Client: The target is a polymerase nucleotidyl transferase domain-containing protein from Lachnospiraceae.

Target sequence: MCTKSELKIVLQEVENASKQLYGDKLNKIILYGSYARGDNTEESDIDIMIILDGDIDDVKKMRSLTAEMASNISIEQEVFLSIVLRDKKHFEDSLDFLPFYQNIEREGITVYG

Starting minibinder sequence: NKILEKVKERVKKDYEELKKLMKEMTPEMQKEYEKLAGGEEKAREMREKIQEAKKLLTKVEKMSDKEYLTEGHEILDELQDLKEYLEIVIALQ

Predicted complex (target, then binder):
């Protein structure tokens, strides 16, 4: 169950953990999906995109640790947290072609960056 | 277990979406993309991504509850990555 107060706690934890994990490579954290649109329910997932400076190899190196972070926060806060990790160039290039990224650009809420 | 059921729900949804995209990548579309990709490196990349997708779909079909909890978040990011790749290839046809 995720209230507005619980959402704020989850987002703060994501920001804090992301700063520790990625350091200076952390470019942006974006909330998207139903919580960003405001049509969420009590059972809705929290959807996050993390954008790193650097390239695809930097993203690949961090994928398992990012998944561990998402899992730990999900268990601790009793809400499903989904994190998609991407490099900045991939995000920018995908805006031309992919509705997924176009929706995030239109509806996303910047948490950090 | 709410987290387990949520992870399973999300993984299974993305699994079905990836399966659909793989079916849209007919042998004819793959061959056409290889001819138009502008180099052997792009053609090789596509073949590797298709193999990755096949392996990931098979993995999801066999996942235990424990694997959903320990690997589910990473599996979701991988599923999304492969869906994105295939969507771009299909859009360029």

Consultant: The structures and binding effects we discuss are all inferred by computation, not observed.

Client: In the binder's first helix, R10 forms salt bridges with target D45 and D47, hydrogen-bonds to S82 and rests on F80. In its fourth, Q80 touches target F100. Will R10→Q with Q80→N let it engage more strongly?

Consultant: No, far less strongly, by prediction. The mutant has no reliable docked arrangement to inspect. Losing the positive charge may contribute, but the substitutions can't be judged separately. The starting design remains our template, the best so far.

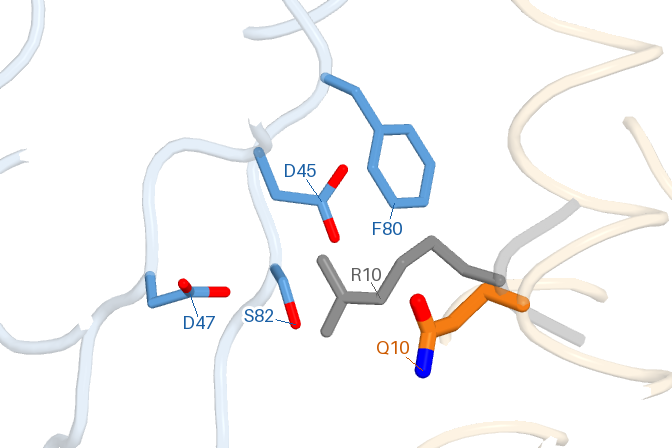
Binder R10→Q near target D45, D47, F80 and S82, with the old side chain gray, the new one orange and target residues blue. In every panel, a dashed line is a polar contact in that particular model; the text goes by what most predictions agree on, which may be fewer bonds.

Client: Binder K6 hydrogen-bonds to the backbone of target E43, pairs with D45 and lies against F80. Would you expect K6→Y to bind less well than the template?

Consultant: Yes, much weaker binding is expected. Tyrosine keeps only the F80 contact. This acidic target loop probably needs lysine's charged tip.

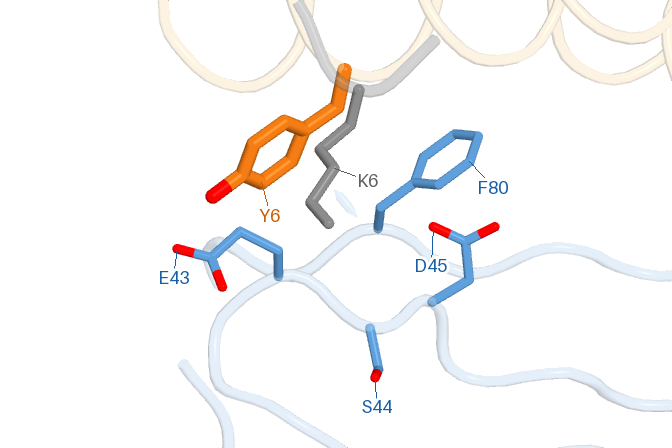
Binder K6→Y with target E43, S44, D45 and F80.

Client: Binder V7 touches target F80, while binder E78 grazes target R63. What's the likely effect of V7→L with E78→M?

Consultant: Likely a gain in binding, so this mutant becomes the template. Both new residues keep the same partners. Binder I3 shifts from target V79 to F80, and binder H73 loses a hydrogen bond to target S74. Leucine may fit the F80 ring more snugly, though either substitution could be responsible.

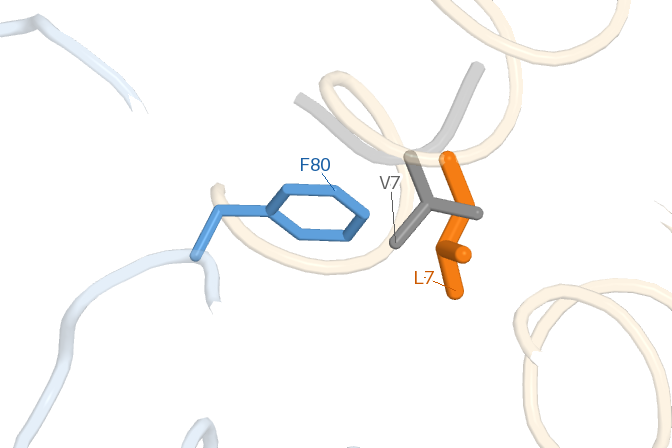
Binder V7→L with target F80.

Client: Binder K6 still holds the acidic loop, and E74, in the fourth helix, touches target R63 and hydrogen-bonds to S64. Will K6→W with E74→T strengthen engagement?

Consultant: No, predicted binding falls sharply. Tryptophan spreads over target D45, F80, L81 and S82 without lysine's polar bonds, and threonine reaches only R63. Binder L7, R10 and H73 all lose target F80, suggesting that the bulky ring crowds them out.

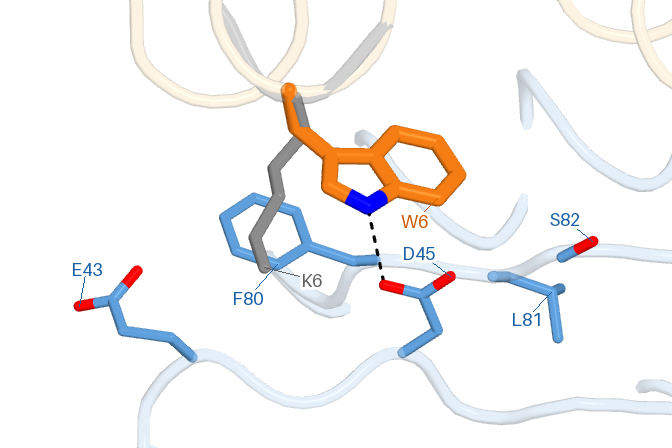
Binder K6→W with target E43, D45, F80, L81 and S82.

Client: Binder R10 bridges target D45 and D47, and binder I88 rests on target L98. Should we anticipate weaker binding from R10→N with I88→V?

Consultant: No, comparable binding is anticipated, and the template stays. Asparagine hydrogen-bonds to target D45, and valine still reaches L98. Apparently the arginine's salt bridges are dispensable here, perhaps because a polar link survives.

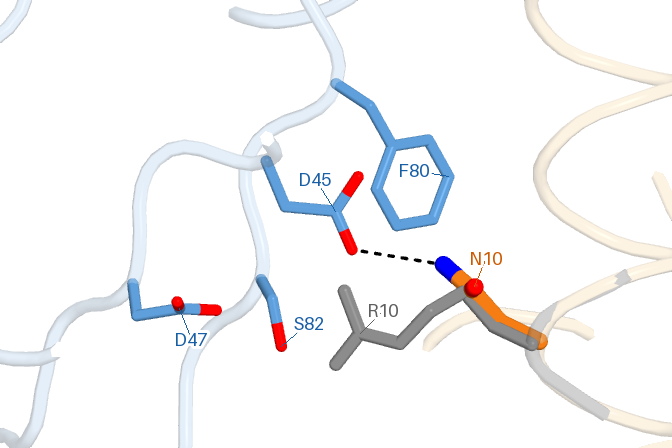
Binder R10→N with target D45, D47, F80 and S82.

Client: Binder L7 sits against target F80, and binder E74 against target R63 and S64. What would L7→Y with E74→D probably do?

Consultant: Probably cause a large loss in binding. Tyrosine still meets F80, but the shorter aspartate hardly reaches the target helix. Binder I3, H73 and L76 also lose contacts. Excess bulk at 7, too little reach at 74, or both could explain it.

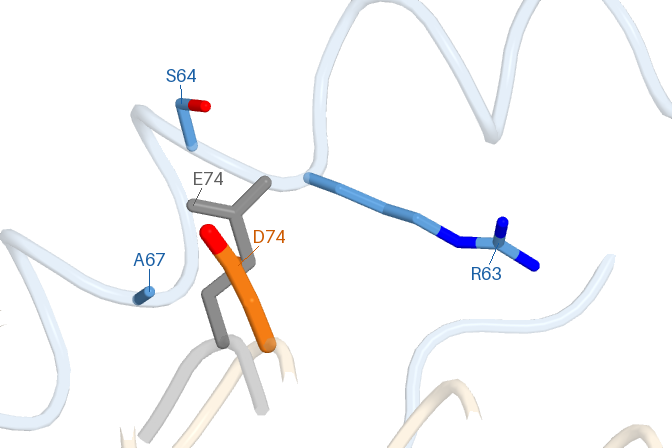
Binder E74→D with target R63, S64 and A67.

Client: Binder I3 contacts target S74 and F80, and binder D77 forms salt bridges with target R63 and R86. Will I3→V with D77→V tighten binding?

Consultant: No, it is predicted to be far weaker. V3 only brushes the target, and V77 touches R63 without balancing its charge. Binder D81 takes over the bridges to those arginines, apparently without making up for the two substitutions.

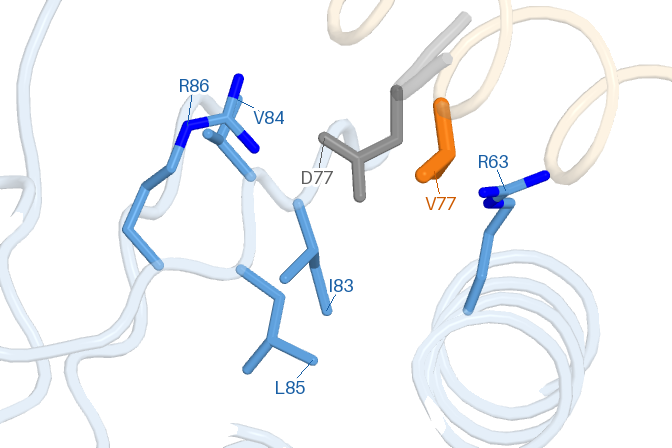
Binder D77→V with target R63, V84, L85 and R86.

Client: Binder E84 pairs with target R86, hydrogen-bonds to H90 and Y101 and touches L98, which binder E87 skims. Would you expect E84→N with E87→P to bind less well?

Consultant: Yes, weaker binding is expected. N84 touches only target F100, and P87 has no lasting contact. Farther off, binder K6 loses its bonds to the acidic loop. The missing carboxylate is a plausible cause, but proline could also distort the fourth helix.

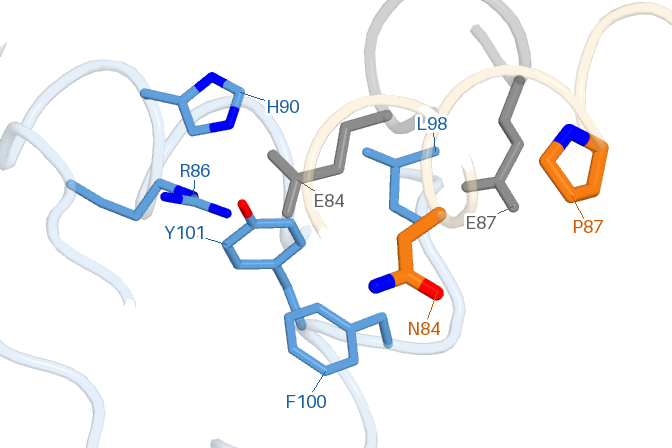
Binder E84→N and E87→P with target R86, H90, L98, F100 and Y101.

Client: Binder I3 lies on target S74 and F80, and binder K6 bonds to target E43 and D45. What's the likely effect of I3→M with K6→L?

Consultant: Likely a loss in binding. Methionine keeps isoleucine's partners, but leucine retains only F80, and binder R10 lets go of target D47 and S82. This again suggests that hydrophobic contact can't replace the lysine's charge.

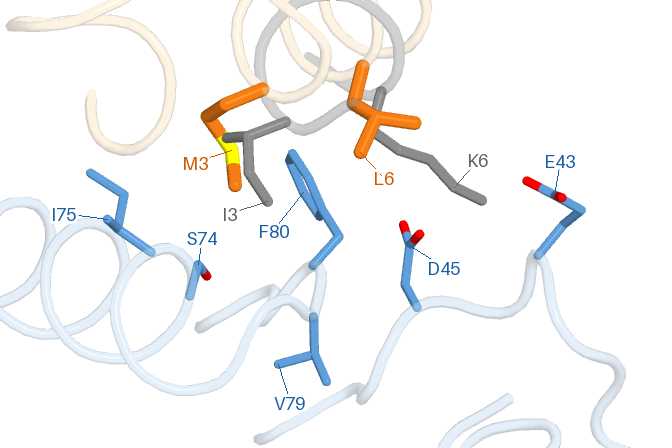
Binder I3→M and K6→L with target E43, D45, S74 and F80.

Client: Binder L7 touches target F80, while binder E87 is just within reach of target L98. Will L7→M with E87→R give a firmer hold?

Consultant: No, a weaker one is predicted. Methionine meets F80 and arginine settles against L98, but binder I3 loses target S74 and binder H73 loses F80. The packing around that ring may be sensitive to shape, though the charge reversal could matter too.

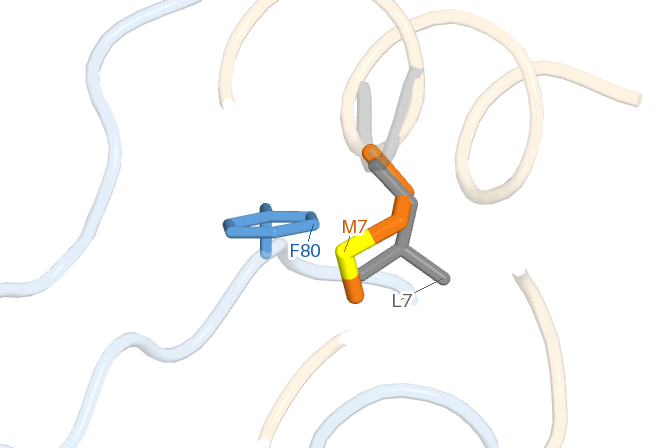
Binder L7→M with target F80.

Client: Binder Y85, in the fourth helix, makes no consistent target contact. Should we anticipate weaker binding from Y85→H?

Consultant: No, better binding is anticipated, and this becomes the template. Histidine only grazes target H90, but binder D77 now touches target V84 and hydrogen-bonds to the L85 backbone. The smaller ring may let the helix settle closer to that strand.

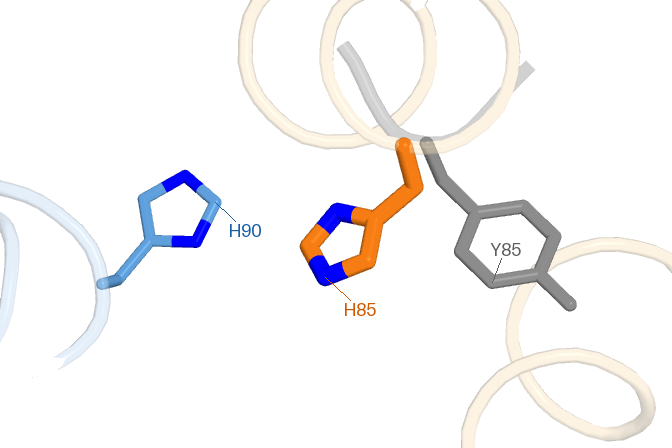
Binder Y85→H with target H90.

Client: Binder E45, in the third helix, has no regular target partner, and binder L69 brushes target S71. What should E45→Q with L69→Y do?

Consultant: Likely make no real change to binding, so the template stands. Q45 stays clear of the target and Y69 is just as marginal as leucine, presumably leaving little to gain or lose.

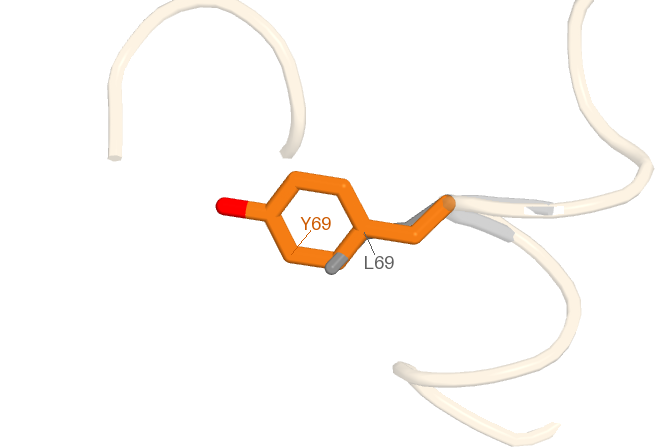
Binder L69→Y, with no target residue close enough to draw.

Client: Binder H73 nestles against target A67, A70, S71 and F80 and hydrogen-bonds to the L81 backbone. Binder D81 skims target R63 and R86. Will H73→L with D81→E strengthen engagement?

Consultant: No, predicted binding is about the same, and the template is unchanged. Leucine covers the same patch without the hydrogen bond, while E81 leans on target R86. Other contacts come and go, including a lost hydrogen bond from binder E74 to target S64. Filling the space at 73 may matter more than polarity.

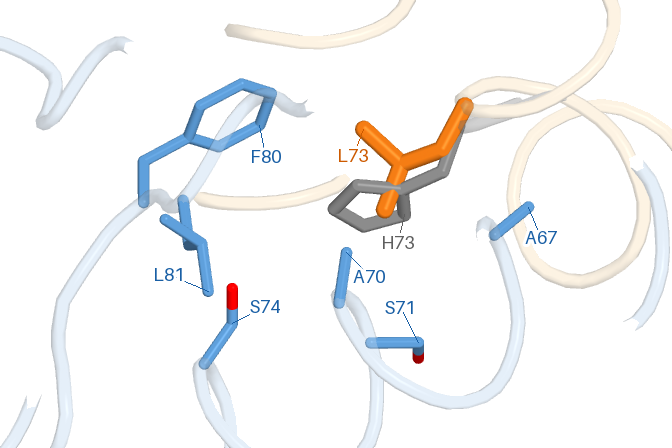
Binder H73→L with target A67, A70, S71, F80 and L81.

Client: In the template, binder E74 touches target R63, S64 and A67, hydrogen-bonding to S64. Would you expect E74→Q alone to bind less well?

Consultant: Yes, weaker binding is expected. Glutamine keeps R63 and S64 but loses A67 and the hydrogen bond. Since the previous mutant tolerated losing that bond, negative charge near R63 may be what counts. The aspartate mutant suggests that length matters too.

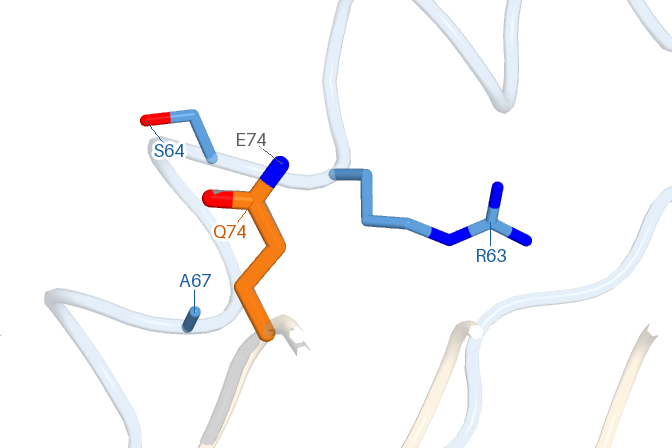
Binder E74→Q with target R63, S64 and A67.

Client: Binder K12, in the first helix, has no persistent target contact. What's the likely effect of K12→Q?

Consultant: Likely no real change in binding, so we keep the template. Glutamine makes no contact either, and the charge here seems unimportant.

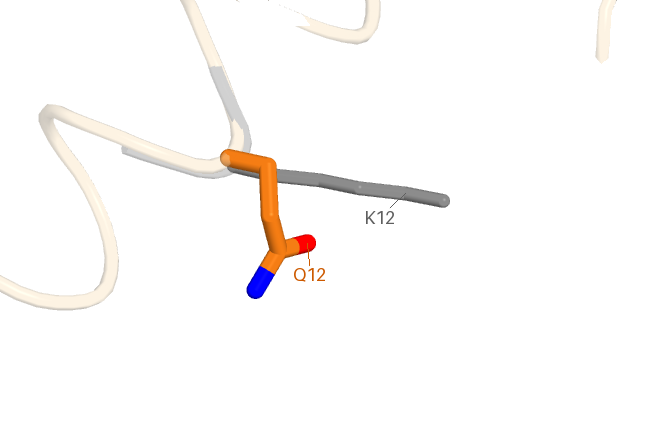
Binder K12→Q, with no target residue near enough to show.

Client: Binder R10 bridges target D45 and D47, and binder D77 holds target R63, R86, V84 and the L85 backbone. Binder E45 is off the interface, and E87 grazes target L98. Will R10→L, E45→Q, D77→E and E87→D together improve engagement?

Consultant: No, a large drop is predicted. L10 touches only target F80. E77 keeps its salt bridges but loses V84 and L85, and binder Q80 leaves target F100. Q45 and D87 change little. A nonpolar residue beside the target's aspartates and an overlong acid at 77 are both suspects.

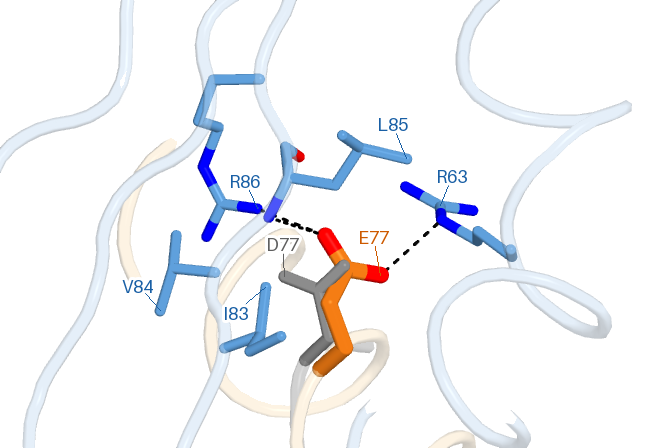
Binder D77→E with target R63, V84, L85 and R86.

Client: Binder D14, L36 and A53 lie in the first three helices, and binder S64 in a loop. None holds a target contact. Should we anticipate weaker binding from D14→N, L36→I, A53→S and S64→N?

Consultant: No, better binding is anticipated, making this the template. The new residues also stay off the target. Binder D81 gains a salt bridge with target R86, while binder D77 packs less against target R63. The contacts don't reveal which substitution helps, or how.

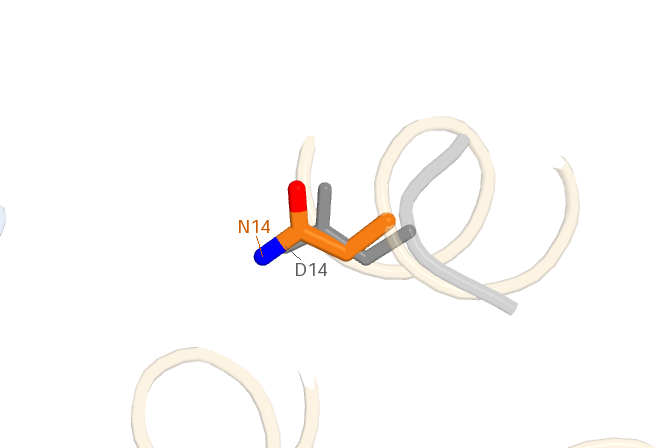
Binder D14→N, with no target residue close enough to draw.

Client: Binder L7 rests on target F80, and binder E84 pairs with target R86 while contacting L98 and Y101. What's the likely effect of L7→G with E84→Q?

Consultant: Likely a severe loss in binding, with no trustworthy docked arrangement. Glycine removes a packing side chain and tends to loosen helices, while glutamine can't form the salt bridge. Either could be the cause, and neither is kept.

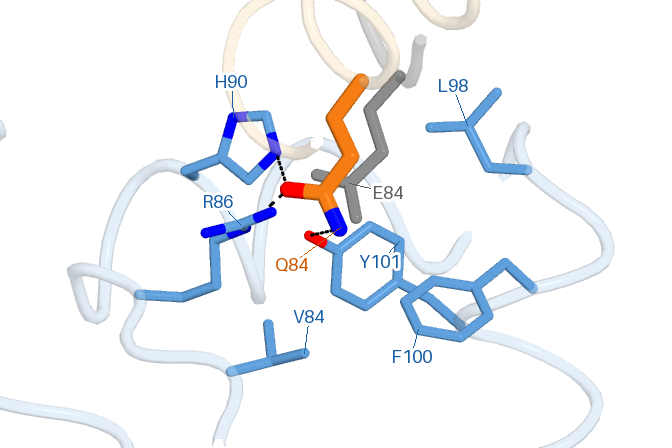
Binder E84→Q with target R86, H90, L98, F100 and Y101.

Client: Which design is best overall, and what does this target want?

Consultant: The best carries V7→L, D14→N, L36→I, A53→S, S64→N, E78→M and Y85→H. It is predicted to bind far better than the starting design, with a confidently modelled interface.

Final sequence: NKILEKLKERVKKNYEELKKLMKEMTPEMQKEYEKIAGGEEKAREMREKIQESKKLLTKVEKMNDKEYLTEGHEILDMLQDLKEHLEIVIALQ

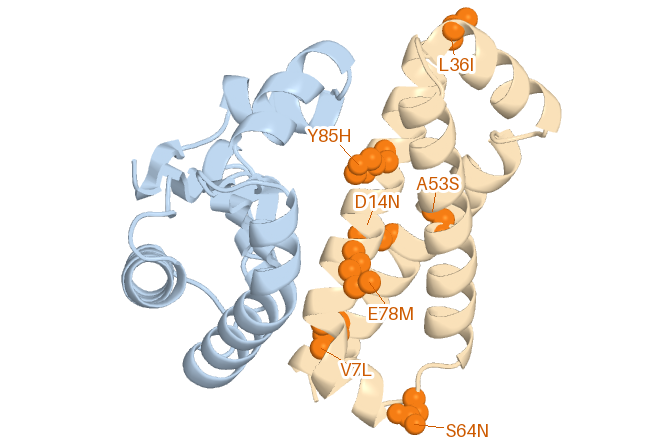
The whole final complex, with the target pale blue, the binder pale orange and side chains that differ from the start as orange spheres.

Consultant: The predictions favor an interface carried by the binder's first and fourth helices. Around target F80 they favor close packing from binder I3, L7, L76 and H73, where leucine also seems acceptable. For the target's acidic loop they favor lysine at binder position 6. Binder R10 reaches target D45 and D47, though asparagine can apparently stand in.

Facing target R63 and R86, they favor acids of particular lengths: glutamate at binder 74 and 84 and aspartate at 77, supported by an acid at 81. Histidine is preferred to tyrosine at binder 85. Nearby, binder Q80, I88 and L92 cover target F100, L98 and F97, respectively.

They argue against aromatic or aliphatic replacements for binder K6, glycine or tyrosine at 7, proline in the fourth helix, and neutralizing or resizing the acids at 74, 77 and 84. The evidence is clearest for K6, E74 and H85, where single substitutions isolate the effect. The rest depends on combined changes and is more tentative.